This site on a TfoX/Sxy family protein posed a mixed chemical problem. Phenylalanines, tyrosines and valines, spread over strands and loops, offered a largely hydrophobic surface, with positively charged lysines and arginines close by. A binder had to cover the first while accommodating the second, and the one examined here was a 112-residue nanobody. All structures were computed, and every verdict on binding came from a predicted score for the interface, with nothing measured.

Target sequence: MSLQLARAQAEEIAERIAGLGPVAVTRFFSGAGLVLEGVQFAFVIAGSLYLKVDDETRPQFEAAGAAPFSYSGPKKQVVVTSYYETPASVLEEDDTLTAWAADAFGAARRTQAKKPKRARKPKAAKSS

Starting nanobody: EVQLVESGGGLVQAGGSLRLSCVASGIDISEIWMAWYRQPPGNERDWVATIDSSSTNYADSVKGRFTVSRDNAKNTLYLQMNSLEPEDTATYYCWDFLLDIWGQGTLVTVSS

Modelled complex:
């Protein structure tokens, strides 16, 4: 999938969830990241939107039948349990998508707060 | 404990080259997606390069001058930096997507 397509998809998502706040779109590997207040809470890769998940929010994704992001490594399949594919029913409605994106932002913030300060530095620094 | 430790930074004249290293412990880098970022003095942290399962990607400002690679036997990620410019002056960080772990950074200063 082209980086142009992934960025366009992420920008469309950012517009749909604008009620959450000023979501920025960044390059993220072969796709695009969605960032709010310097914290990445989602990304688009290969045409799918993945939302940040923690132990508090994971059950709702699993109940909806959503799978975590995964990719083929040289020795085994690598599963990234901190991001889940967005259920199709959630993608259908902007208000629902915005609510799940808010939960993803909350999960991203909680995850950052649990790390040692050395590991907490945000990917995008605040302006100084 | 998973740790990333960058090294290889220093003072270099414009037009010069440096190779940065990021040695990982506690995790096998052959299986993970990683990136290099940099933070110029007084500025925000910027993305530099990524390496995933099948490809590498570069910020426009470094494309053609910088190359990311791995040595799986040494569990080390490299950033080869050629044709350095004063604007490349920054602290360089490696980052691991799977665990969201950053290294401590290594300073590169490019003099005119």
């Amino acid at each position: 999938m082209s980086l142009q397509l992934a960025r366009a998809q992420a920008e469309e998502i950012a517009e749909r969830i604008a009620g959450l706040g000023p979501v920025a779109v960044t390059r993220f590997f072969s796709g695009a990241g969605l960032v709010l207040e310097g914290v990445q809470f989602a990304f688009v890769i290969a045409g799918s939107l993945y939302l940040k998940v923690d132990d508090e929010t994971r059950p709702q994704f699993e109940a909806a039948g959503a799978a975590p992001f995964s990719y083929s490594g040289p020795k085994k399949q690598v599963v990234v349990t901190s991001y889940y594919e967005t259920p199709a029913s959630v993608l259908e409605e902007d208000d629902t998508l915005t609510a799940w994106a808010a939960d993803a932002f909350g999960a991203a913030r909680r995850t950052q707060a649990k790390k040692p300060k050395r590991a907490r530095k945000p990917k995008a620094a605040k302006s100084s | 404990e998973v740790q990333l430790v960058e090294s290889g930074g220093g003072l270099v004249q414009a037009g010069g080259s440096l190779r940065l290293s990021c040695v990982a412990s506690g995790i096998d880098i052959s299986e993970i997606w990683m990136a290099w970022y940099r933070q110029p003095p007084g500025n925000e942290r910027d993305w530099v390069a990524t390496i995933d399962s099948s490809s590498t990607n570069y910020a426009d400002s470094v494309k053609g001058r910088f190359t990311v690679s791995r040595d799986n036997a040494k569990n080390t990620l490299y950033l080869q930096m050629n044709s350095l410019e004063p604007e490349d002056t920054a602290t360089y960080y490696c980052w691991d997507f799977l665990l969201d772990i950053w290294g401590q950074g290594t300073l590169v200063t490019v003099s005119s």

Residues are numbered sequentially along each chain, not by an antibody scheme. In the starting model, the nanobody's W33, W95 and F97 covered the aromatic surface around the target's F28, F29 and F69. Its D28, E31 and D100 formed salt bridges with the target's K75, K76 and K115, respectively. Each mutant was made from, and compared with, the best design so far, called the reference.

## Mutant 1: S30E

S30E, in CDR1, was predicted to improve binding. The serine had only grazed the target's P74 and K75, whereas the longer glutamate rested against P74. Elsewhere, the nanobody's D60 gained a salt bridge with the target's R27. Greater reach and a negative charge near a lysine-rich loop plausibly helped, although E30 formed no salt bridge in this model. This mutant became the reference.

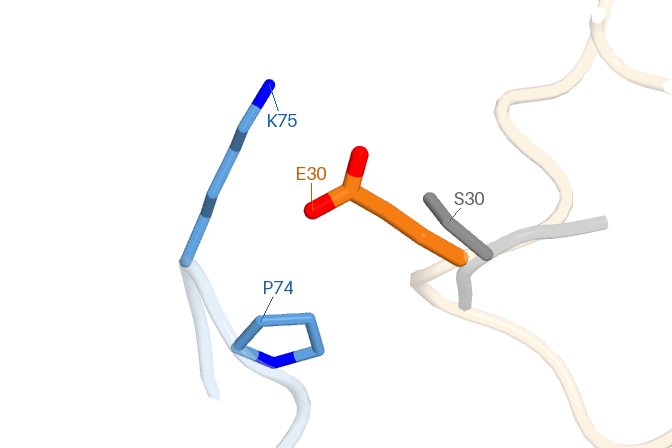
S30E beside the target's P74 and K75, with the old side chain in gray, the new one in orange and target residues in blue. Only one of the repeated predictions is pictured each time, with dashes for its possible hydrogen bonds; the text goes by what most predictions agree on, which may be fewer bonds.

## Mutant 2: T50V, D52F, F97Y

The combination of T50V and D52F in CDR2 with F97Y in CDR3 scored far below the reference. No reliable binding arrangement was predicted, so there were no new contacts to read. Previously, T50 had leaned on the target's F29, D52 had skimmed its F29 and S30, and F97 had nestled among its F28, F29, F43, F69, V80 and Y83. A hydroxyl could be costly in such hydrophobic surroundings, but any of the changes might have been responsible. None was kept.

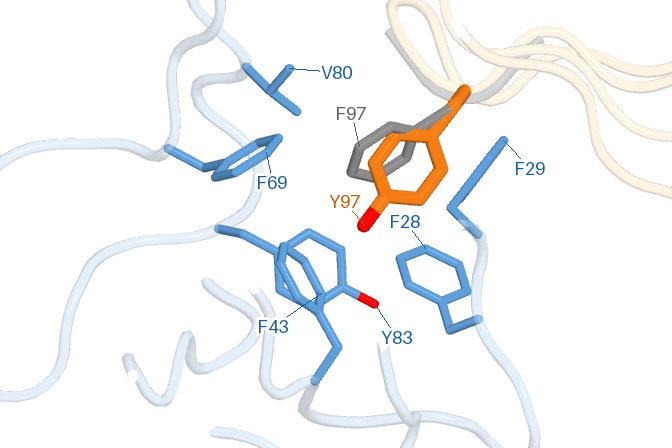
F97Y laid onto the earlier design's pose, among the target's F28, F29, F43, F69, V80 and Y83.

## Mutant 3: D52G, S53H, Y58F

Together, the CDR2 changes D52G, S53H and Y58F were predicted to impair binding severely. Histidine reached the target's P74, where serine had only brushed Y71 and S72, but G52 made no consistent contact. F58 lost the backbone hydrogen bond that Y58 had made with the target's R27. The nanobody also moved, and its D60 parted from R27. A looser hold on that arginine may have outweighed the new contact, and the reference stood.

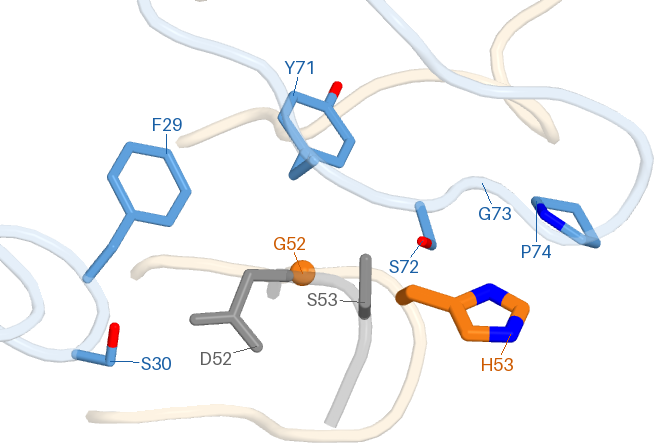
S53H and D52G near the target's F29, S30, Y71, S72 and P74.

## Mutant 4: W33Y, S53K

With W33Y in CDR1 and S53K in CDR2, the nanobody was far inferior by the score, and its placement on the target became uncertain. W33 had spanned the target's F29, I45, F69 and Y71, with a backbone hydrogen bond to Y71, while S53 had made only slight contact. A smaller ring might cover that surface less well, and a lysine would add positive charge to an already basic neighbourhood. These possibilities could not be separated, and both changes were dropped.

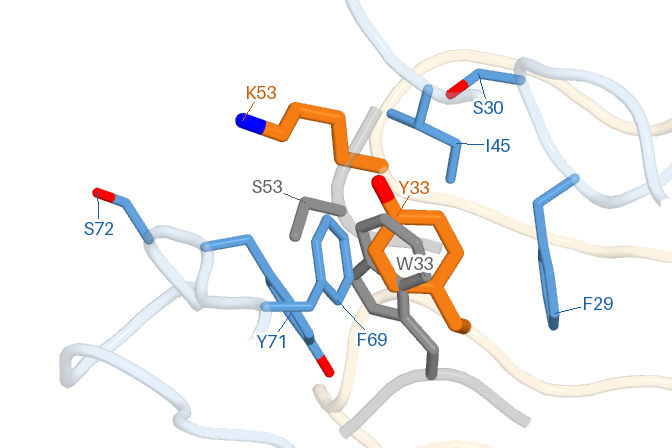
W33Y and S53K with the target's F29, I45, F69, Y71 and S72.

## Mutant 5: N57Y

N57Y, in CDR2, scored about level with the reference. Asparagine had hydrogen-bonded to the backbone of the target's F29; tyrosine instead lay across its R27, F29 and S30. Contacts appeared with the target's C-terminal tail, including a salt bridge from the nanobody's E1 to R118, while the nanobody's E31 let go of the target's K75. Gains and losses apparently cancelled, and the reference was retained.

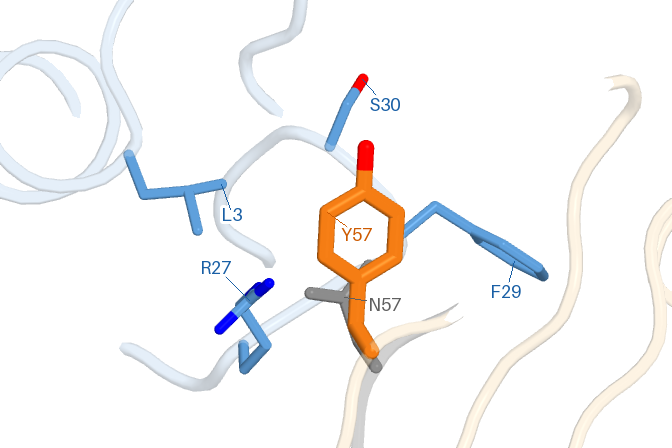
N57Y next to the target's L3, R27, F29 and S30.

## Mutant 6: D28T, E30S

Pairing D28T with E30S in CDR1 was predicted to impair binding. Threonine could not replace the aspartate's salt bridge with the target's K75, and the restored serine hardly reached P74. The nanobody's E31 also lost its hydrogen bond to the K75 backbone. This fitted a preference for acidic residues opposite that loop, although undoing S30E might alone have explained the decline. Neither change was carried forward.

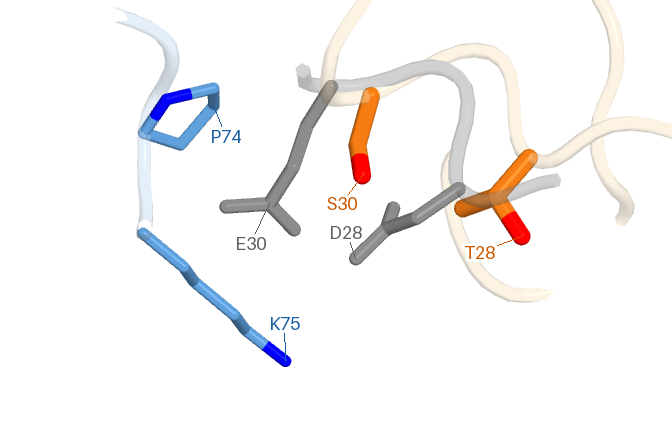
E30S and D28T opposite the target's P74 and K75.

## Mutant 7: N57R, F97W, D100E

A mutant carrying N57R in CDR2 and F97W and D100E in CDR3 scored far below the reference. The prediction gave no trustworthy complex. The changes touched N57's hydrogen bond to the target's F29 backbone, F97's hydrophobic seat, and D100's salt bridges with the target's K52 and K115. Every replacement was larger, and the arginine put positive charge near the target's R27, so crowding and repulsion were both possible causes. The set was discarded.

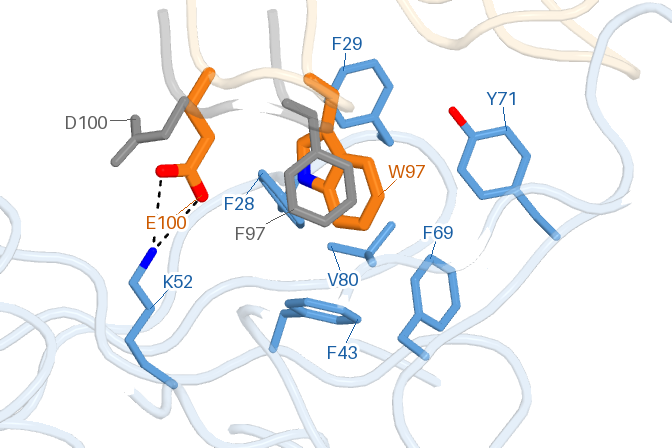
F97W and D100E with the target's F28, F29, F43, K52, F69 and V80.

## Mutant 8: L98I

The CDR3 change L98I was inferior by the score. Leucine had rested on the target's V78 and V80, but isoleucine met Y71 instead, and the bridge from the nanobody's D60 to the target's R27 disappeared. The two side chains are equal in size and similarly hydrophobic, so isoleucine's branching close to the backbone was probably the poorer fit. The reference kept its leucine.

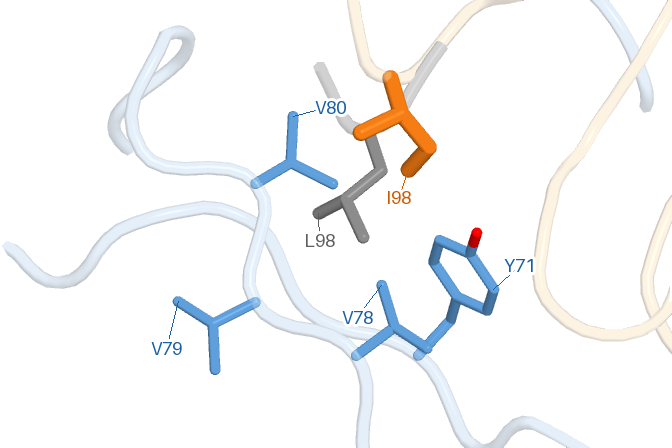
L98I near the target's Y71, V78, V79 and V80.

## Mutant 9: D100Y

D100Y, in CDR3, was predicted to impair binding greatly. Tyrosine lay against the target's K52 and Y83 and hydrogen-bonded to Y83, but the aspartate's salt bridges with K52 and K115 were gone. The nanobody shifted, again losing D60's link to the target's R27. A neutral ring seemed a poor substitute for a carboxylate between lysines, and the change was rejected.

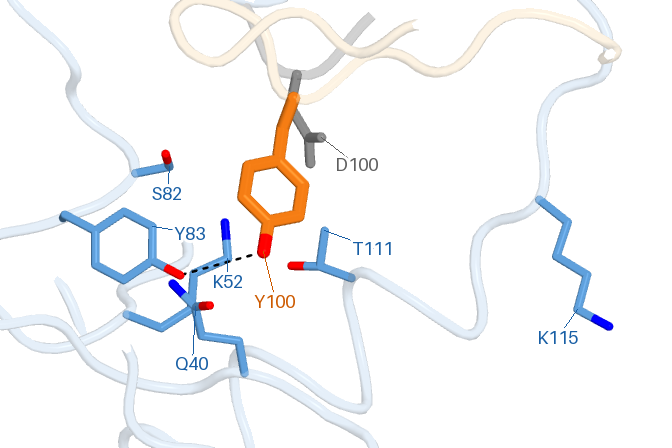
D100Y with the target's K52, Y83, T111 and K115.

## Mutant 10: I51L, D100N

I51L in CDR2, combined with D100N in CDR3, scored below the reference. Position 51 remained in marginal contact with the target's F29. Asparagine, shaped like aspartate but uncharged, left only a backbone hydrogen bond to the target's K115 in place of the salt bridges. The nanobody moved, and D60 separated from the target's R27. Lost charge was the likeliest cause, in line with D100Y, though I51L may have contributed. Neither was adopted.

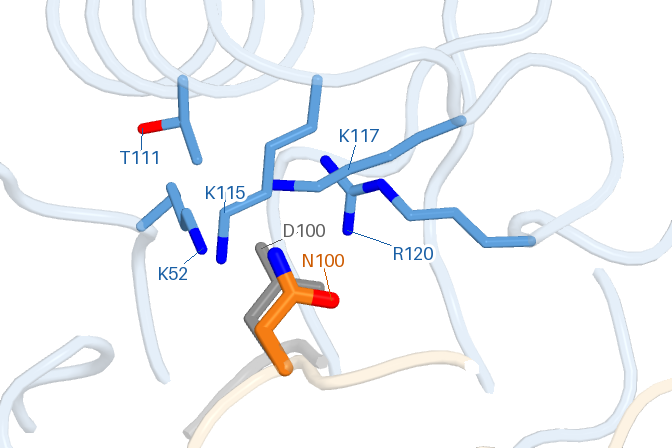
D100N near the target's K52, T111 and K115.

## Mutant 11: D28F

By the score, D28F in CDR1 was far inferior. The aspartate's salt bridge with the target's K75 vanished, and the phenylalanine found no lasting partner. The nanobody's D60 lost the target's R27 as well. Like the earlier threonine, the ring could not complement a lysine, and it was probably left exposed to solvent. D28 stayed.

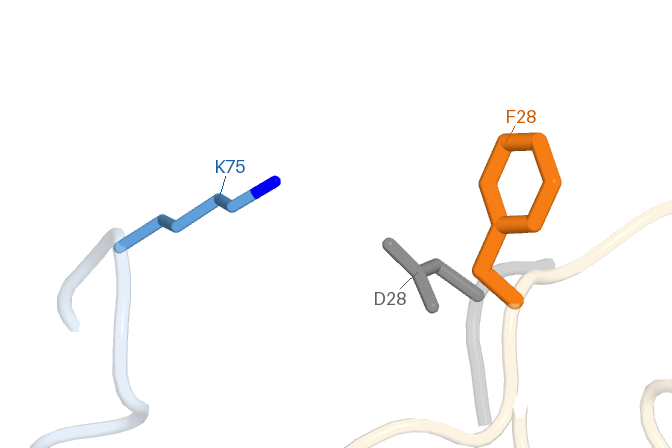
D28F beside the target's K75.

## Mutant 12: E31F, N57W

Introducing E31F in CDR1 and N57W in CDR2 was predicted to impair binding sharply. F31 kept the backbone hydrogen bond to the target's Y71 and the contact with P74, but lost the glutamate's hold on K75 and K76. W57 traded a hydrogen bond for packing against the target's F29 and S30. The nanobody was displaced, and its D60 bridge broke. Removing another acid from opposite the lysine loop was a plausible cause, but the tryptophan's bulk could not be excluded. The reference was unchanged.

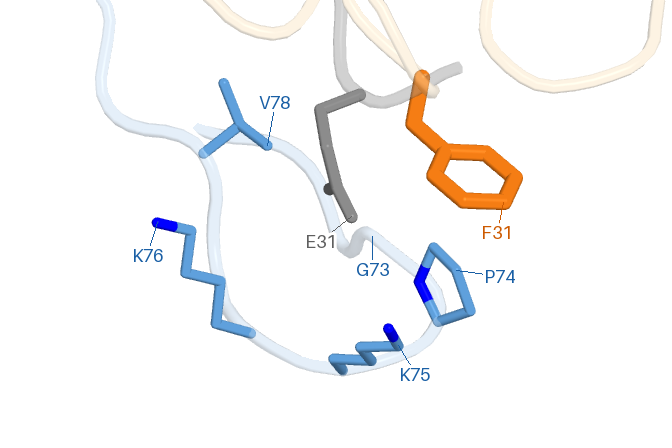
E31F along the target's G73, P74, K75, K76 and V78.

## Mutant 13: N57Y, L98A

N57Y in CDR2, together with L98A in CDR3, scored above the reference. Y57 gave up the asparagine's hydrogen bond and spread over the target's L3, R27, F29 and S30, while A98 only grazed its Y71, V78, V79 and V80. The nanobody resettled, and its E31 lost hydrogen bonds to the target's Y71 and K75.

Since N57Y alone had made little difference, L98A appeared to tip the balance, at least in this pairing. The lost contacts did not explain a gain; perhaps a small residue let the nanobody seat better, in keeping with the sensitivity to shape seen with L98I. This mutant became the reference.

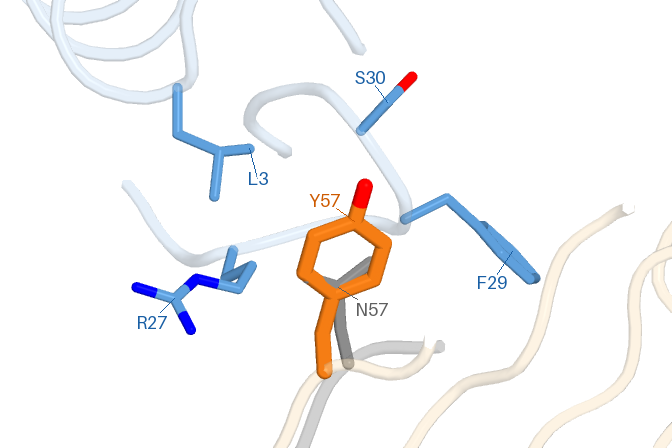
N57Y against the target's L3, R27, F29 and S30.

## Mutant 14: I32F

I32F, in CDR1, was superior by the score. Isoleucine had scarcely met the target's Y71, whereas phenylalanine reached V78, one of the valines that L98 had once covered. As the nanobody adjusted, its E31 regained contact with the target's K75 and hydrogen-bonded to the backbone of K75 and K76. The ring probably supplied hydrophobic cover while helping to position CDR1. It was carried forward.

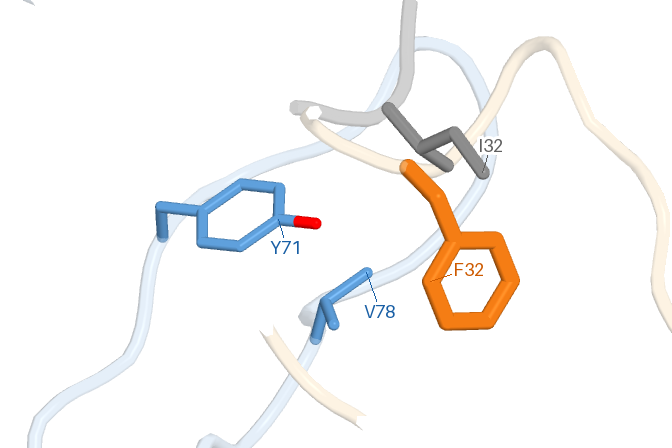
I32F with the target's Y71 and V78.

## Mutant 15: T50Y, D52E, Y57L

The CDR2 changes T50Y, D52E and Y57L were jointly predicted to improve binding. Where threonine had met only the target's F29, Y50 extended across R27, F28 and F29 and hydrogen-bonded to the R27 backbone. E52 turned the aspartate's glancing contact into packing against F29 and hydrogen bonds with the target's S30, including its backbone. L57 left R27 and S30 and lay against the target's L3 and F29. Longer side chains at 50 and 52 seemed to enclose the F29 loop more fully, though no single change could be credited. All three entered the reference.

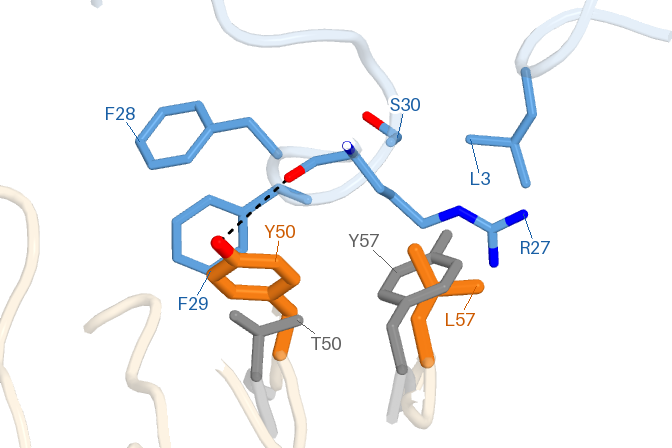
Y57L and T50Y around the target's L3, R27, F28, F29 and S30.

## Mutant 16: W33Y, F97L

W33Y in CDR1 with F97L in CDR3 scored far below the reference. Y33 still met the target's F29, F69 and Y71 but lost the backbone hydrogen bond to Y71, and L97 kept most of the phenylalanine's neighbours but no longer reached F43. The nanobody moved, and E31 lost its bonds to the target's K75 and K76. A regained salt bridge from D28 to K75 and new contacts from F32 to the target's Y71 and S72 did not compensate. Smaller side chains probably underfilled the aromatic core, and neither was kept.

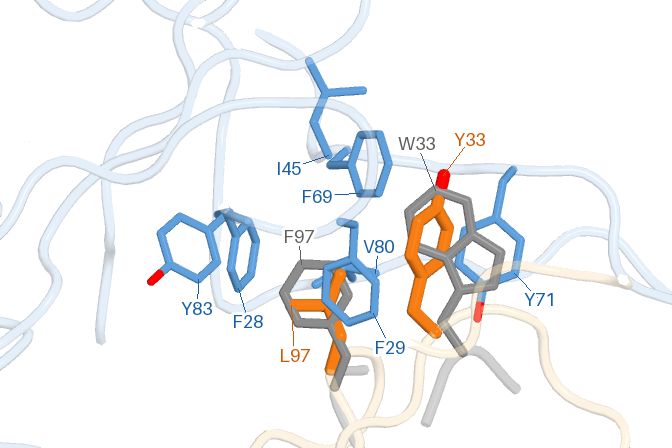
F97L and W33Y among the target's F28, F29, F69, Y71, V80 and Y83.

## The best design and what the target favored

Mutant 15 was the best overall, differing from the start by S30E, I32F, T50Y, D52E, N57L and L98A. It scored far above the starting nanobody, and its interface was predicted with confidence.

Final nanobody: EVQLVESGGGLVQAGGSLRLSCVASGIDIEEFWMAWYRQPPGNERDWVAYIESSSTLYADSVKGRFTVSRDNAKNTLYLQMNSLEPEDTATYYCWDFALDIWGQGTLVTVSS

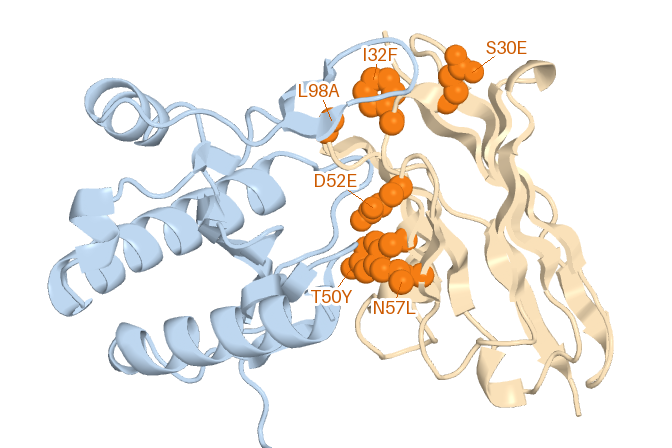
The whole final complex, with the target in pale blue, the nanobody in pale orange and side chains that differ from the start as orange spheres.

The predictions favored an aromatic core of W33, W95 and F97 over the target's F28, F29, F43, F69 and Y71. Every mutant that altered position 33 or 97 scored far lower, though each carried other changes, and W95 was never varied. Around that core, they favored F32 against the target's V78, a small residue at 98 (tested alongside a change at 57), and Y50, E52 and L57 as a set, combining packing with hydrogen bonds along the target's R27 to S30.

Opposite the lysines, the predictions favored acids. In the final model, D100 paired with the target's K52 and K115, E30 paired with K75, and E31 hydrogen-bonded to the backbone of K75 and K76. D28 also looked worth keeping, although E30 had taken over its salt bridge. The bridge from D60 to the target's R27 was often lost in lower-scoring mutants but was not a feature of the final interface, so it did not appear essential.

The clearest things to avoid were aromatic replacements for D28 or D100 and isoleucine at 98. With less certainty, the predictions also argued against resizing the core aromatics or adding positive charge to CDR2. They favored extending hydrophobic cover from an intact core while keeping negative charge facing the target's lysines.